Interviewer: The target is a DNA alkylation repair protein from the Terrabacteria group: MPYIVGGYLFDKPRDVLYDLARSQNLWERRTAIVSTAYFIKQGDVADTFTIAEMLLNDDHDLIHKALGGWLREAGKKDQQELLRFLDLHAATMPRTALRYAIEHLDKAQRDHYRGMKQAM

The starting nanobody, numbered sequentially along its chain, is: EVQLVESGGGLVQPGGSLRLSCAASGGTIGSYEVGWFRQAPGKEREFVAAIDVSEGMTAYADSVKGRFTISADNSKNTAYLQMNSLKPEDTAVYYCAKADDDFNIDWGQGTLVTVSS

Modelled complex:
Amino acid sequence: MPYIVGGYLFDKPRDVLYDLARSQNLWERRTAIVSTAYFIKQGDVADTFTIAEMLLNDDHDLIHKALGGWLREAGKKDQQELLRFLDLHAATMPRTALRYAIEHLDKAQRDHYRGMKQAM
Amino acid sequence: EVQLVESGGGLVQPGGSLRLSCAASGGTIGSYEVGWFRQAPGKEREFVAAIDVSEGMTAYADSVKGRFTISADNSKNTAYLQMNSLKPEDTAVYYCAKADDDFNIDWGQGTLVTVSS
Repeated sequence: MPYIVGGYLFDKPRDVLYDLARSQNLWERRTAIVSTAYFIKQGDVADTFTIAEMLLNDDHDLIHKALGGWLREAGKKDQQELLRFLDLHAATMPRTALRYAIEHLDKAQRDHYRGMKQAM
Repeated sequence: EVQLVESGGGLVQPGGSLRLSCAASGGTIGSYEVGWFRQAPGKEREFVAAIDVSEGMTAYADSVKGRFTISADNSKNTAYLQMNSLKPEDTAVYYCAKADDDFNIDWGQGTLVTVSS
């Protein structure tokens, strides 16, 4: 669903993405983050990080995979924003999302964020 | 090359129902995302509903949840919007649209829905 929603919203107010991110429906929450794909392609990563933060506490594995993948892609466009996000959230975010998000960071950075896991 | 034609609009009373159709030609809808949008007079076009035709996954605007249902029938190469419990604020020209993985959106010409006593 990223193509019809994200393609439409690129040059418009994006309030509907945030409504979708707050939805009780899993697929609508997933649509919120994956619809930022076109914005990332154009160099605009802000909504990706904001929506990712909204979804960090989601319980569904499909959301965790989408978060990790799109955080990774946003980080390719703006690594500094990815590092800021990880500094705040790597210790508590879902491990699958973290693994995907850090895939293209260097080894020292990957080891650092992987090691931030919250202690029992 | 895929062309979309909407139909099924008309005048309906509040609380009534309509089913809109979006027939595709020049290709199949099975590989596209299909959406319904609407534009009331003097307002910006707004998102209503979308479906990933291959997977059947759907999303709805808050204003239509529980009342509208998007679907697709690949055998008829057609997407549908079932609109129930219609309200005067649903009055708009409704547009079908499709997109593929290059984010290009192709629009239909629209069908008018008027909800009025």

Designer: Every structure and binding effect here is a computed prediction, not a measurement.

Interviewer: The first design combines E33I, M57Y and F103M. The binder's Glu33, in CDR1, hydrogen-bonds to the target's backbone at Met1, Tyr3 and Ile4. Met57, in CDR2, rests on target Trp27, and Phe103, in CDR3, on target Tyr3 and Tyr38. How would these replacements change the interaction?

Designer: They are predicted to weaken it greatly, leaving no reliable binding arrangement. Isoleucine's side chain cannot make glutamate's hydrogen bonds, a plausible cause, though any of the three could contribute. We keep the starting sequence as the working design.

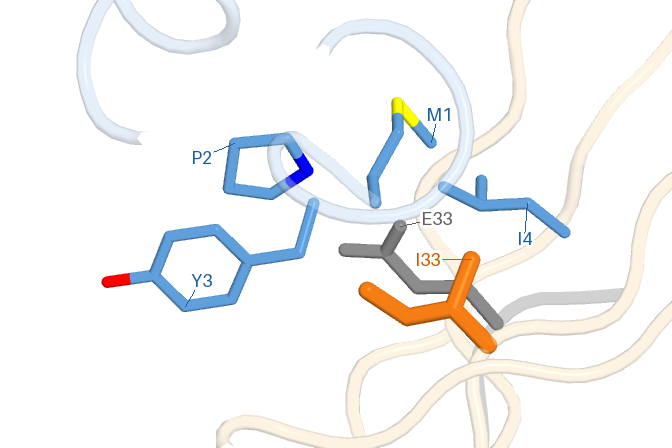
E33I beside target Met1, Pro2, Tyr3 and Ile4, with the old side chain gray, the new one orange and the target's residues blue. In every panel, a dashed line is a polar contact in that particular model; a bond that most other predictions lack is treated as absent in the text.

Interviewer: The binder's Ser31 has no steady contact, Met57 meets target Trp27, and Asp101 lies against target Tyr3. With S31Y, M57T and D101E, would it hold on more firmly?

Designer: No, about as firmly as before, by prediction. Tyr31 finds no steady partner, while Thr57 and Glu101 keep their predecessors' contacts. Binder Phe103 gains target Gly7, and binder Asp52 loses target Met1. These positions seem to tolerate some variation, but nothing is carried forward.

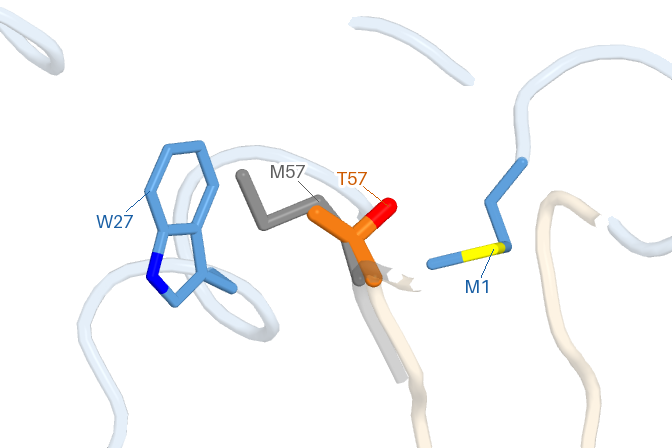
M57T with target Met1 and Trp27.

Interviewer: Asp52, in the binder's CDR2, sits against target Met1, and Asp100, in CDR3, grazes target Tyr3. Do D52E and D100S together raise affinity?

Designer: No, predicted affinity falls sharply, and the complex has no trustworthy pose. The longer glutamate may crowd Met1 despite keeping the charge, but I can't separate that from the serine's effect. Both are dropped.

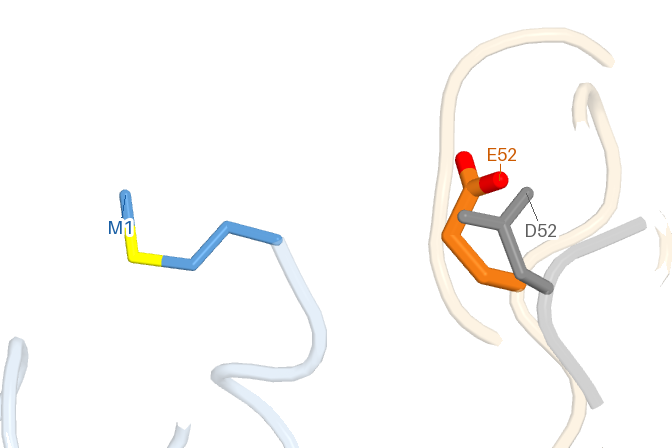
D52E next to target Met1.

Interviewer: Take A99V alone, where the binder's alanine nestles against target Tyr3 and Ile4. Does binding drop?

Designer: Yes, it drops steeply in the prediction, with no convincing placement of the binder. Valine adds two methyl groups close to the backbone, and there is probably no room for them beside those target side chains. Alanine stays.

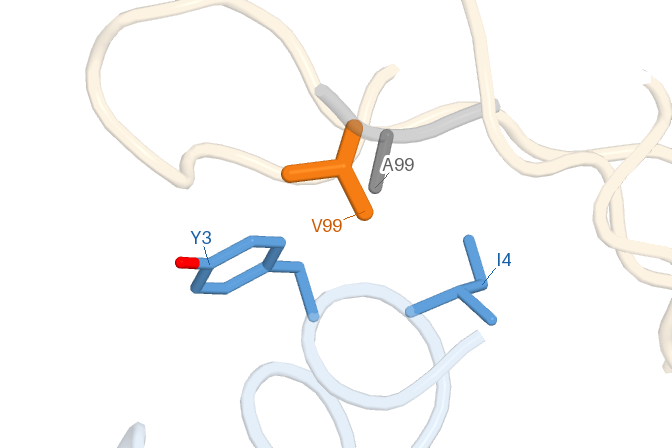
A99V with target Tyr3 and Ile4.

Interviewer: How would E33R, I51M and D100V change things? Binder Glu33 makes those backbone hydrogen bonds, while Ile51 and Asp100 only brush target Met1 and Tyr3, respectively.

Designer: They would weaken predicted binding. Arg33 merely skims Met1 and Ile4, without the hydrogen bonds, and Met51 and Val100 have no steady contact. Binder Ala99 and Asp101 also lose Tyr3. New contacts, including a salt bridge from binder Glu55 to target Arg30, apparently don't compensate. Arginine donates hydrogen bonds where glutamate accepts them, which may explain part of the loss. We keep none of these.

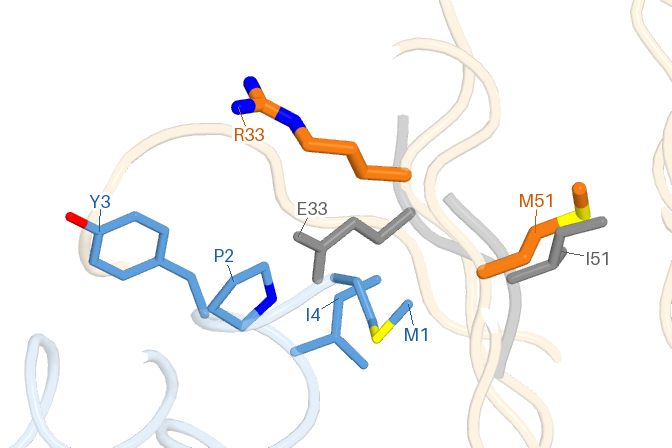
E33R and I51M with target Met1, Pro2, Tyr3 and Ile4.

Interviewer: With only E33M, replacing the glutamate that bonds to the target's Met1, Tyr3 and Ile4, would the binder grip more firmly?

Designer: No, far less firmly, according to the prediction, and no dependable pose emerges. Methionine has similar reach but no carboxylate. The start of a helix exposes backbone NH groups and carries a partial positive charge, so I infer that Glu33 caps this target helix in a way a greasy side chain cannot. It stays.

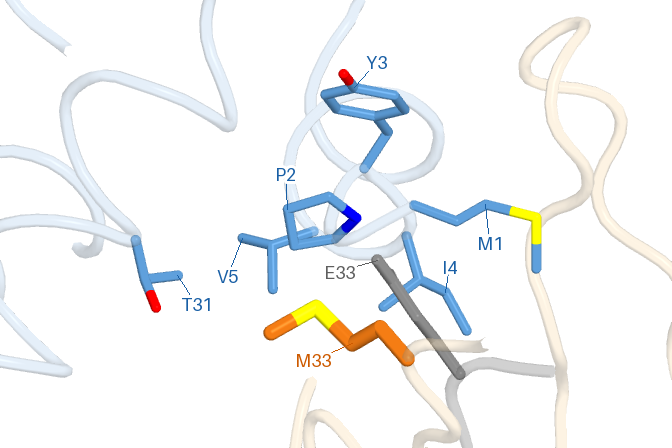
E33M among target Met1, Pro2, Tyr3, Ile4, Val5 and Thr31.

Interviewer: Binder Met57 touches target Trp27, Ala99 touches target Tyr3 and Ile4, and Phe103 touches target Tyr3 and Tyr38. Is the combination of M57I, A99G and F103Y a gain in affinity?

Designer: Yes, predicted affinity improves. Ile57 keeps Trp27 and adds target Met1. Tyr103 keeps both aromatic neighbors and adds target Gly7, while Gly99 only grazes Tyr3 and Ile4. Glycine may relieve a tight spot, consistent with the valine result, and the other two may pack better, but none can be credited individually. All three enter the working design.

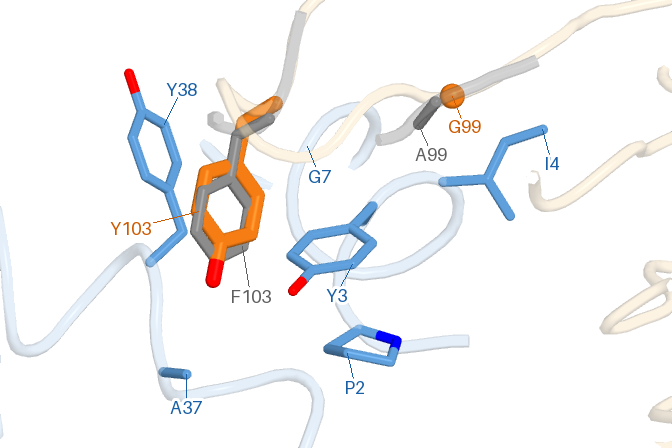
F103Y and A99G with target Pro2, Tyr3, Ile4, Gly7, Ala37 and Tyr38.

Interviewer: Val34, in the binder's CDR1, has only a glancing contact with target Ile4. Does binding drop with V34F?

Designer: No, it is predicted to hold steady. The larger ring still only brushes Ile4. This side chain probably faces into the nanobody, where extra bulk offers the target little. We keep valine.

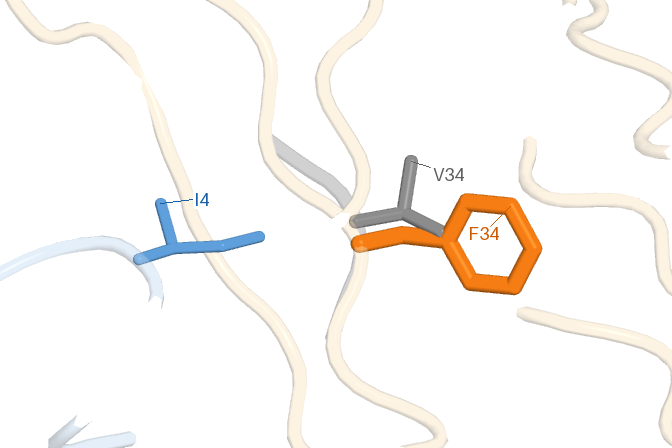
V34F near target Ile4.

Interviewer: Binder Glu33 retains its backbone bonds and now lies along the target from Met1 through Ile4. How would E33H change the interaction?

Designer: It would weaken it, in the modelled complex. His33 touches the same residues and hydrogen-bonds to Met1 and Tyr3, but loses the bond to Ile4. Histidine can accept a hydrogen bond, yet lacks the negative charge and paired oxygens, so it is probably a poorer cap. Glutamate remains.

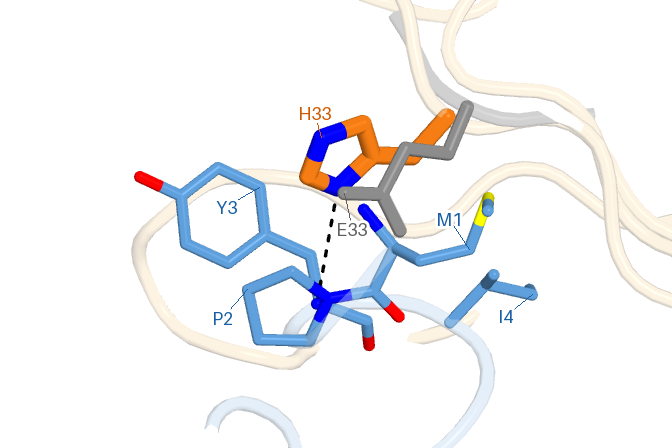
E33H with target Met1, Pro2, Tyr3 and Ile4.

Interviewer: Would the binder hold on more firmly with E33R and I57F? Its Glu33 bonds to the start of the target helix, and its Ile57 contacts target Met1 and Trp27.

Designer: No, it is expected to hold much less firmly, and its position becomes uncertain. Arginine puts positive charge where an acid seems preferred. The phenylalanine may also be too bulky, though this pair can't establish that. Neither is kept.

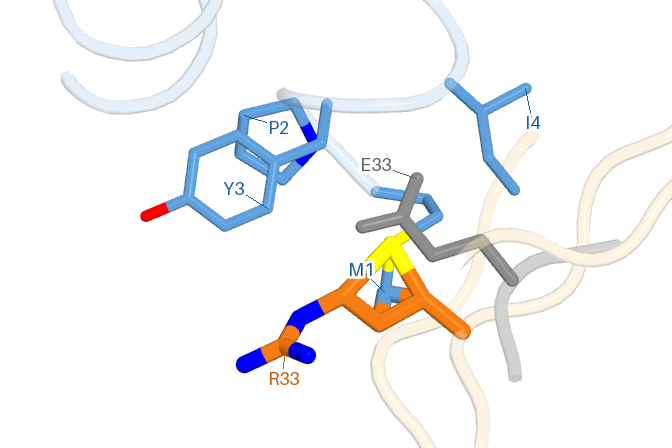
E33R with target Met1, Pro2, Tyr3 and Ile4.

Interviewer: Next come E33K, A50L and Y103W. Besides Glu33's backbone bonds, these affect binder Ala50, against target Met1, and Tyr103, against target Tyr3, Gly7 and Tyr38. Does affinity improve?

Designer: No, computed affinity is greatly reduced, with no credible docking arrangement. Lysine reverses the charge at the helix start, and the other two add bulk at existing contacts. Losing glutamate could be enough, so this says little about leucine or tryptophan. The working design stands.

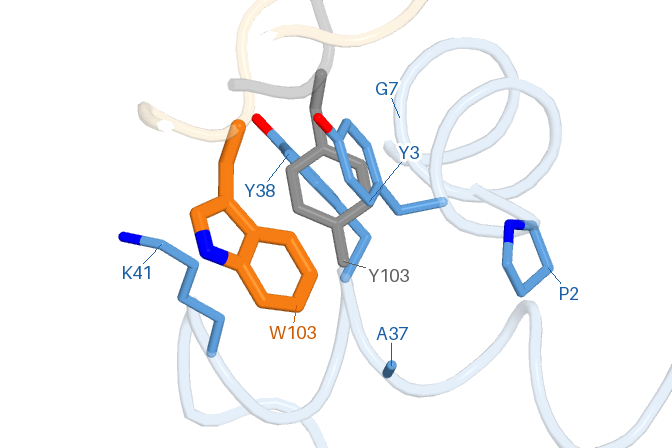
Y103W with target Pro2, Tyr3, Gly7, Ala37, Tyr38 and Lys41.

Interviewer: The binder's Gly35 is just within reach of target Ile4, and its Ile51 of target Met1. Does binding drop with G35I and I51L?

Designer: Yes, predicted binding drops heavily, and no settled pose remains. I suspect that glycine leaves room for Ile4, which a branched side chain would take away, although the leucine may matter too. Both are set aside.

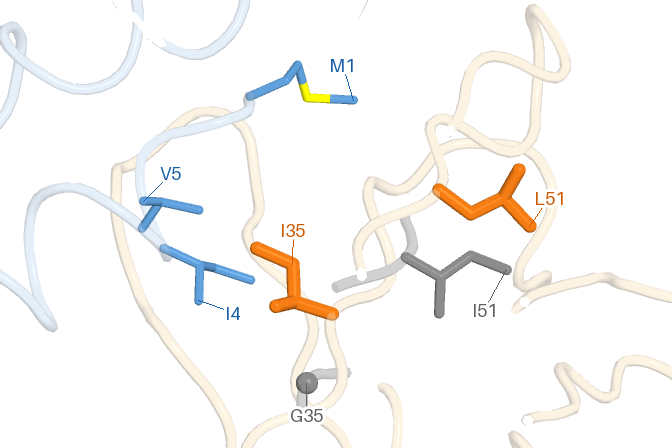
G35I and I51L with target Met1, Ile4 and Val5.

Interviewer: How would V34I change the interaction, given that the binder's valine scarcely meets target Ile4?

Designer: It is predicted to strengthen it. Yet Ile34 has no steady target contact, and binder Glu33 loses its hydrogen bond to Met1, so the contacts don't explain the gain. Perhaps isoleucine supports the loop from within in a way phenylalanine doesn't. V34I joins the working design.

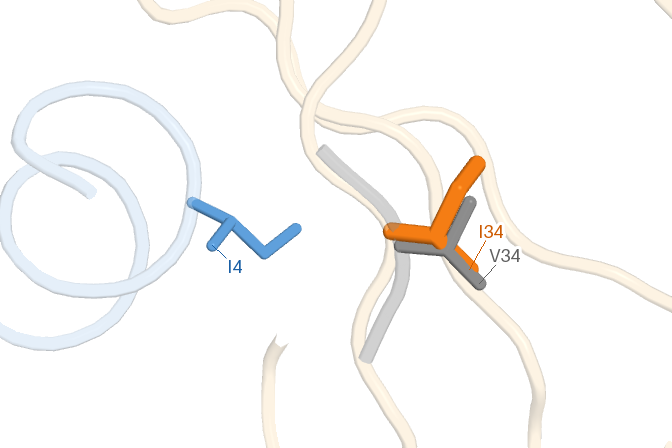
V34I near target Ile4.

Interviewer: In the binder's CDR3, Asp100 skims target Tyr3 and Asp101 rests against it. With D100R and D101S, would the hold be firmer?

Designer: Yes, firmer, as modelled. Both new residues touch Tyr3 only lightly, while binder Ile57 loses target Met1 and binder Ile105 loses target Gly7. Again, the contacts offer no explanation. Removing two acids from an acidic loop might ease repulsion within it, but that is conjecture. Both replacements are carried forward.

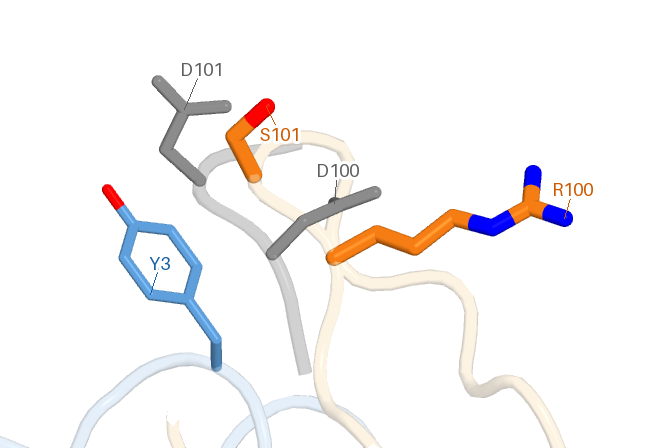
D101S and D100R beside target Tyr3.

Interviewer: Binder Glu33 now hydrogen-bonds to target Tyr3 and Ile4, while Gly35 brushes Ile4 and Arg100 brushes Tyr3. Do E33P, G35S and R100E raise affinity?

Designer: No, they severely reduce predicted affinity, and the binder has no reliable placement. Proline cannot supply the cap and constrains the loop, serine takes up space near Ile4, and glutamate returns negative charge to CDR3. Any of these might contribute, and none is adopted.

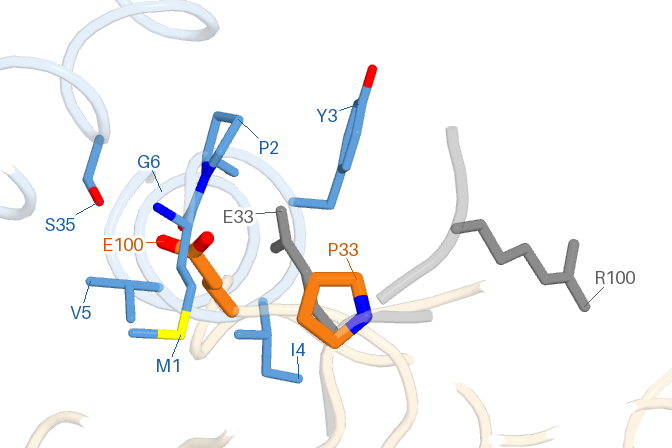
E33P and R100E, laid onto the earlier design's pose, with target Met1, Pro2, Tyr3, Ile4, Val5, Gly6 and Ser35.

Interviewer: Consider E33Y with D52V, replacing the binder's glutamate at the target helix start and its aspartate against target Met1. Does binding drop?

Designer: Yes, the computed drop is large, with no clear pose. Both acids near the target's amino terminus are gone, and tyrosine's bulky ring is probably a poor stand-in for a carboxylate. Valine's share is unresolved. We keep both acids.

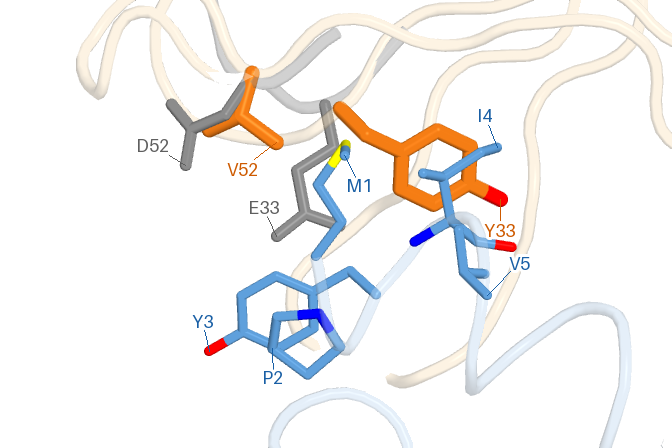
E33Y and D52V, laid onto the earlier design's pose, with target Met1, Pro2, Tyr3, Ile4 and Val5.

Interviewer: How would D52Y and A97V change the interaction? Binder Asp52 contacts target Met1, and Ala97, at the base of CDR3, lightly meets target Ile4.

Designer: They are predicted to weaken it drastically, leaving the complex poorly defined. Both enlarge side chains near the target's first residues, so crowding is plausible. Every design replacing Asp52 so far fares badly, but each also changes something else. The working design is unchanged.

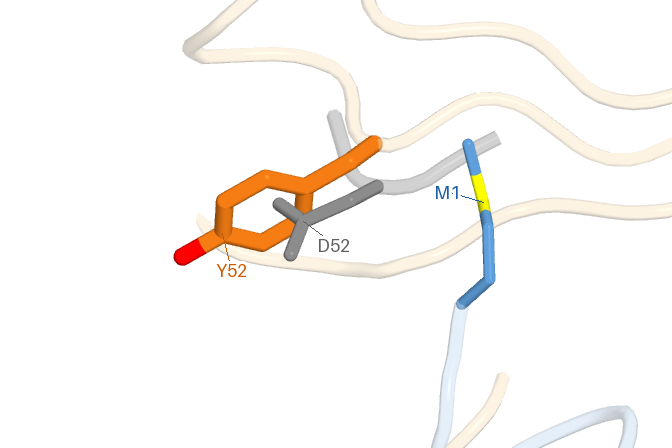
D52Y beside target Met1.

Interviewer: Ala59, in the binder's CDR2, has faint contacts with target Met1, Leu20, Glu28 and Thr31. Would A59P give a firmer hold?

Designer: No, the predicted hold is less firm. Pro59 presses more closely on Met1 and Thr31, and binder Glu33 regains its bond to Met1, so the contacts don't account for the loss. Proline removes a backbone NH and may strain this strand. Alanine stays.

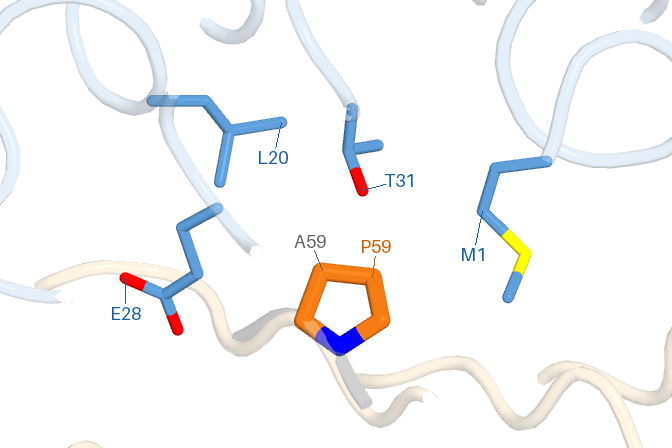
A59P with target Met1, Leu20, Glu28 and Thr31.

Interviewer: Which design comes out best overall?

Designer: The one carrying V34I, M57I, A99G, D100R, D101S and F103Y. It is predicted to bind far better than the start, with a confidently modelled interface. Its sequence is: EVQLVESGGGLVQPGGSLRLSCAASGGTIGSYEIGWFRQAPGKEREFVAAIDVSEGITAYADSVKGRFTISADNSKNTAYLQMNSLKPEDTAVYYCAKGRSDYNIDWGQGTLVTVSS

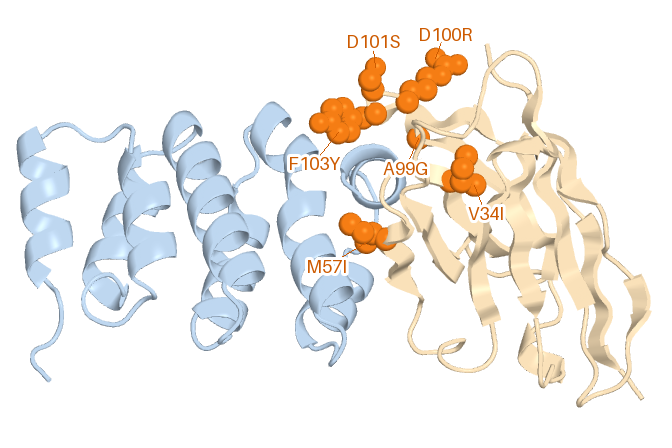
The whole final complex, with the target pale blue, the binder pale orange and side chains that differ from the start as orange spheres.

Interviewer: What does this target want from a binder?

Designer: The predictions favor glutamate at binder position 33, accepting hydrogen bonds from the target's backbone at Tyr3 and Ile4. Every design replacing it does worse, including those with methionine or histidine alone. Around it they favor little bulk: glycine at 99, and, on the less certain evidence of combined replacements, Gly35, Ala50, Asp52 and Ala97.

Nonpolar and aromatic packing carries much of the rest. Binder Tyr103 covers target Pro2, Tyr3, Gly7 and Tyr38, and Ile57 meets target Trp27. Binder Phe37, Ile105 and Trp107 gather around target Tyr8, and Phe47 meets target Val16. The framework adds backbone hydrogen bonds from Arg45 to target Tyr8 and from Tyr60 to target Glu28, which also forms a salt bridge with binder Lys65. Those supporting residues, from Phe37 to Lys65 in that account, are never varied, so their preferences are untested.

The predictions also favor isoleucine at 34 and the pairing of Arg100 with Ser101, although these make little direct contact. They argue against losing the acid at 33, putting valine at 99 or proline at 59, and probably against crowding the target's Met1 and Ile4.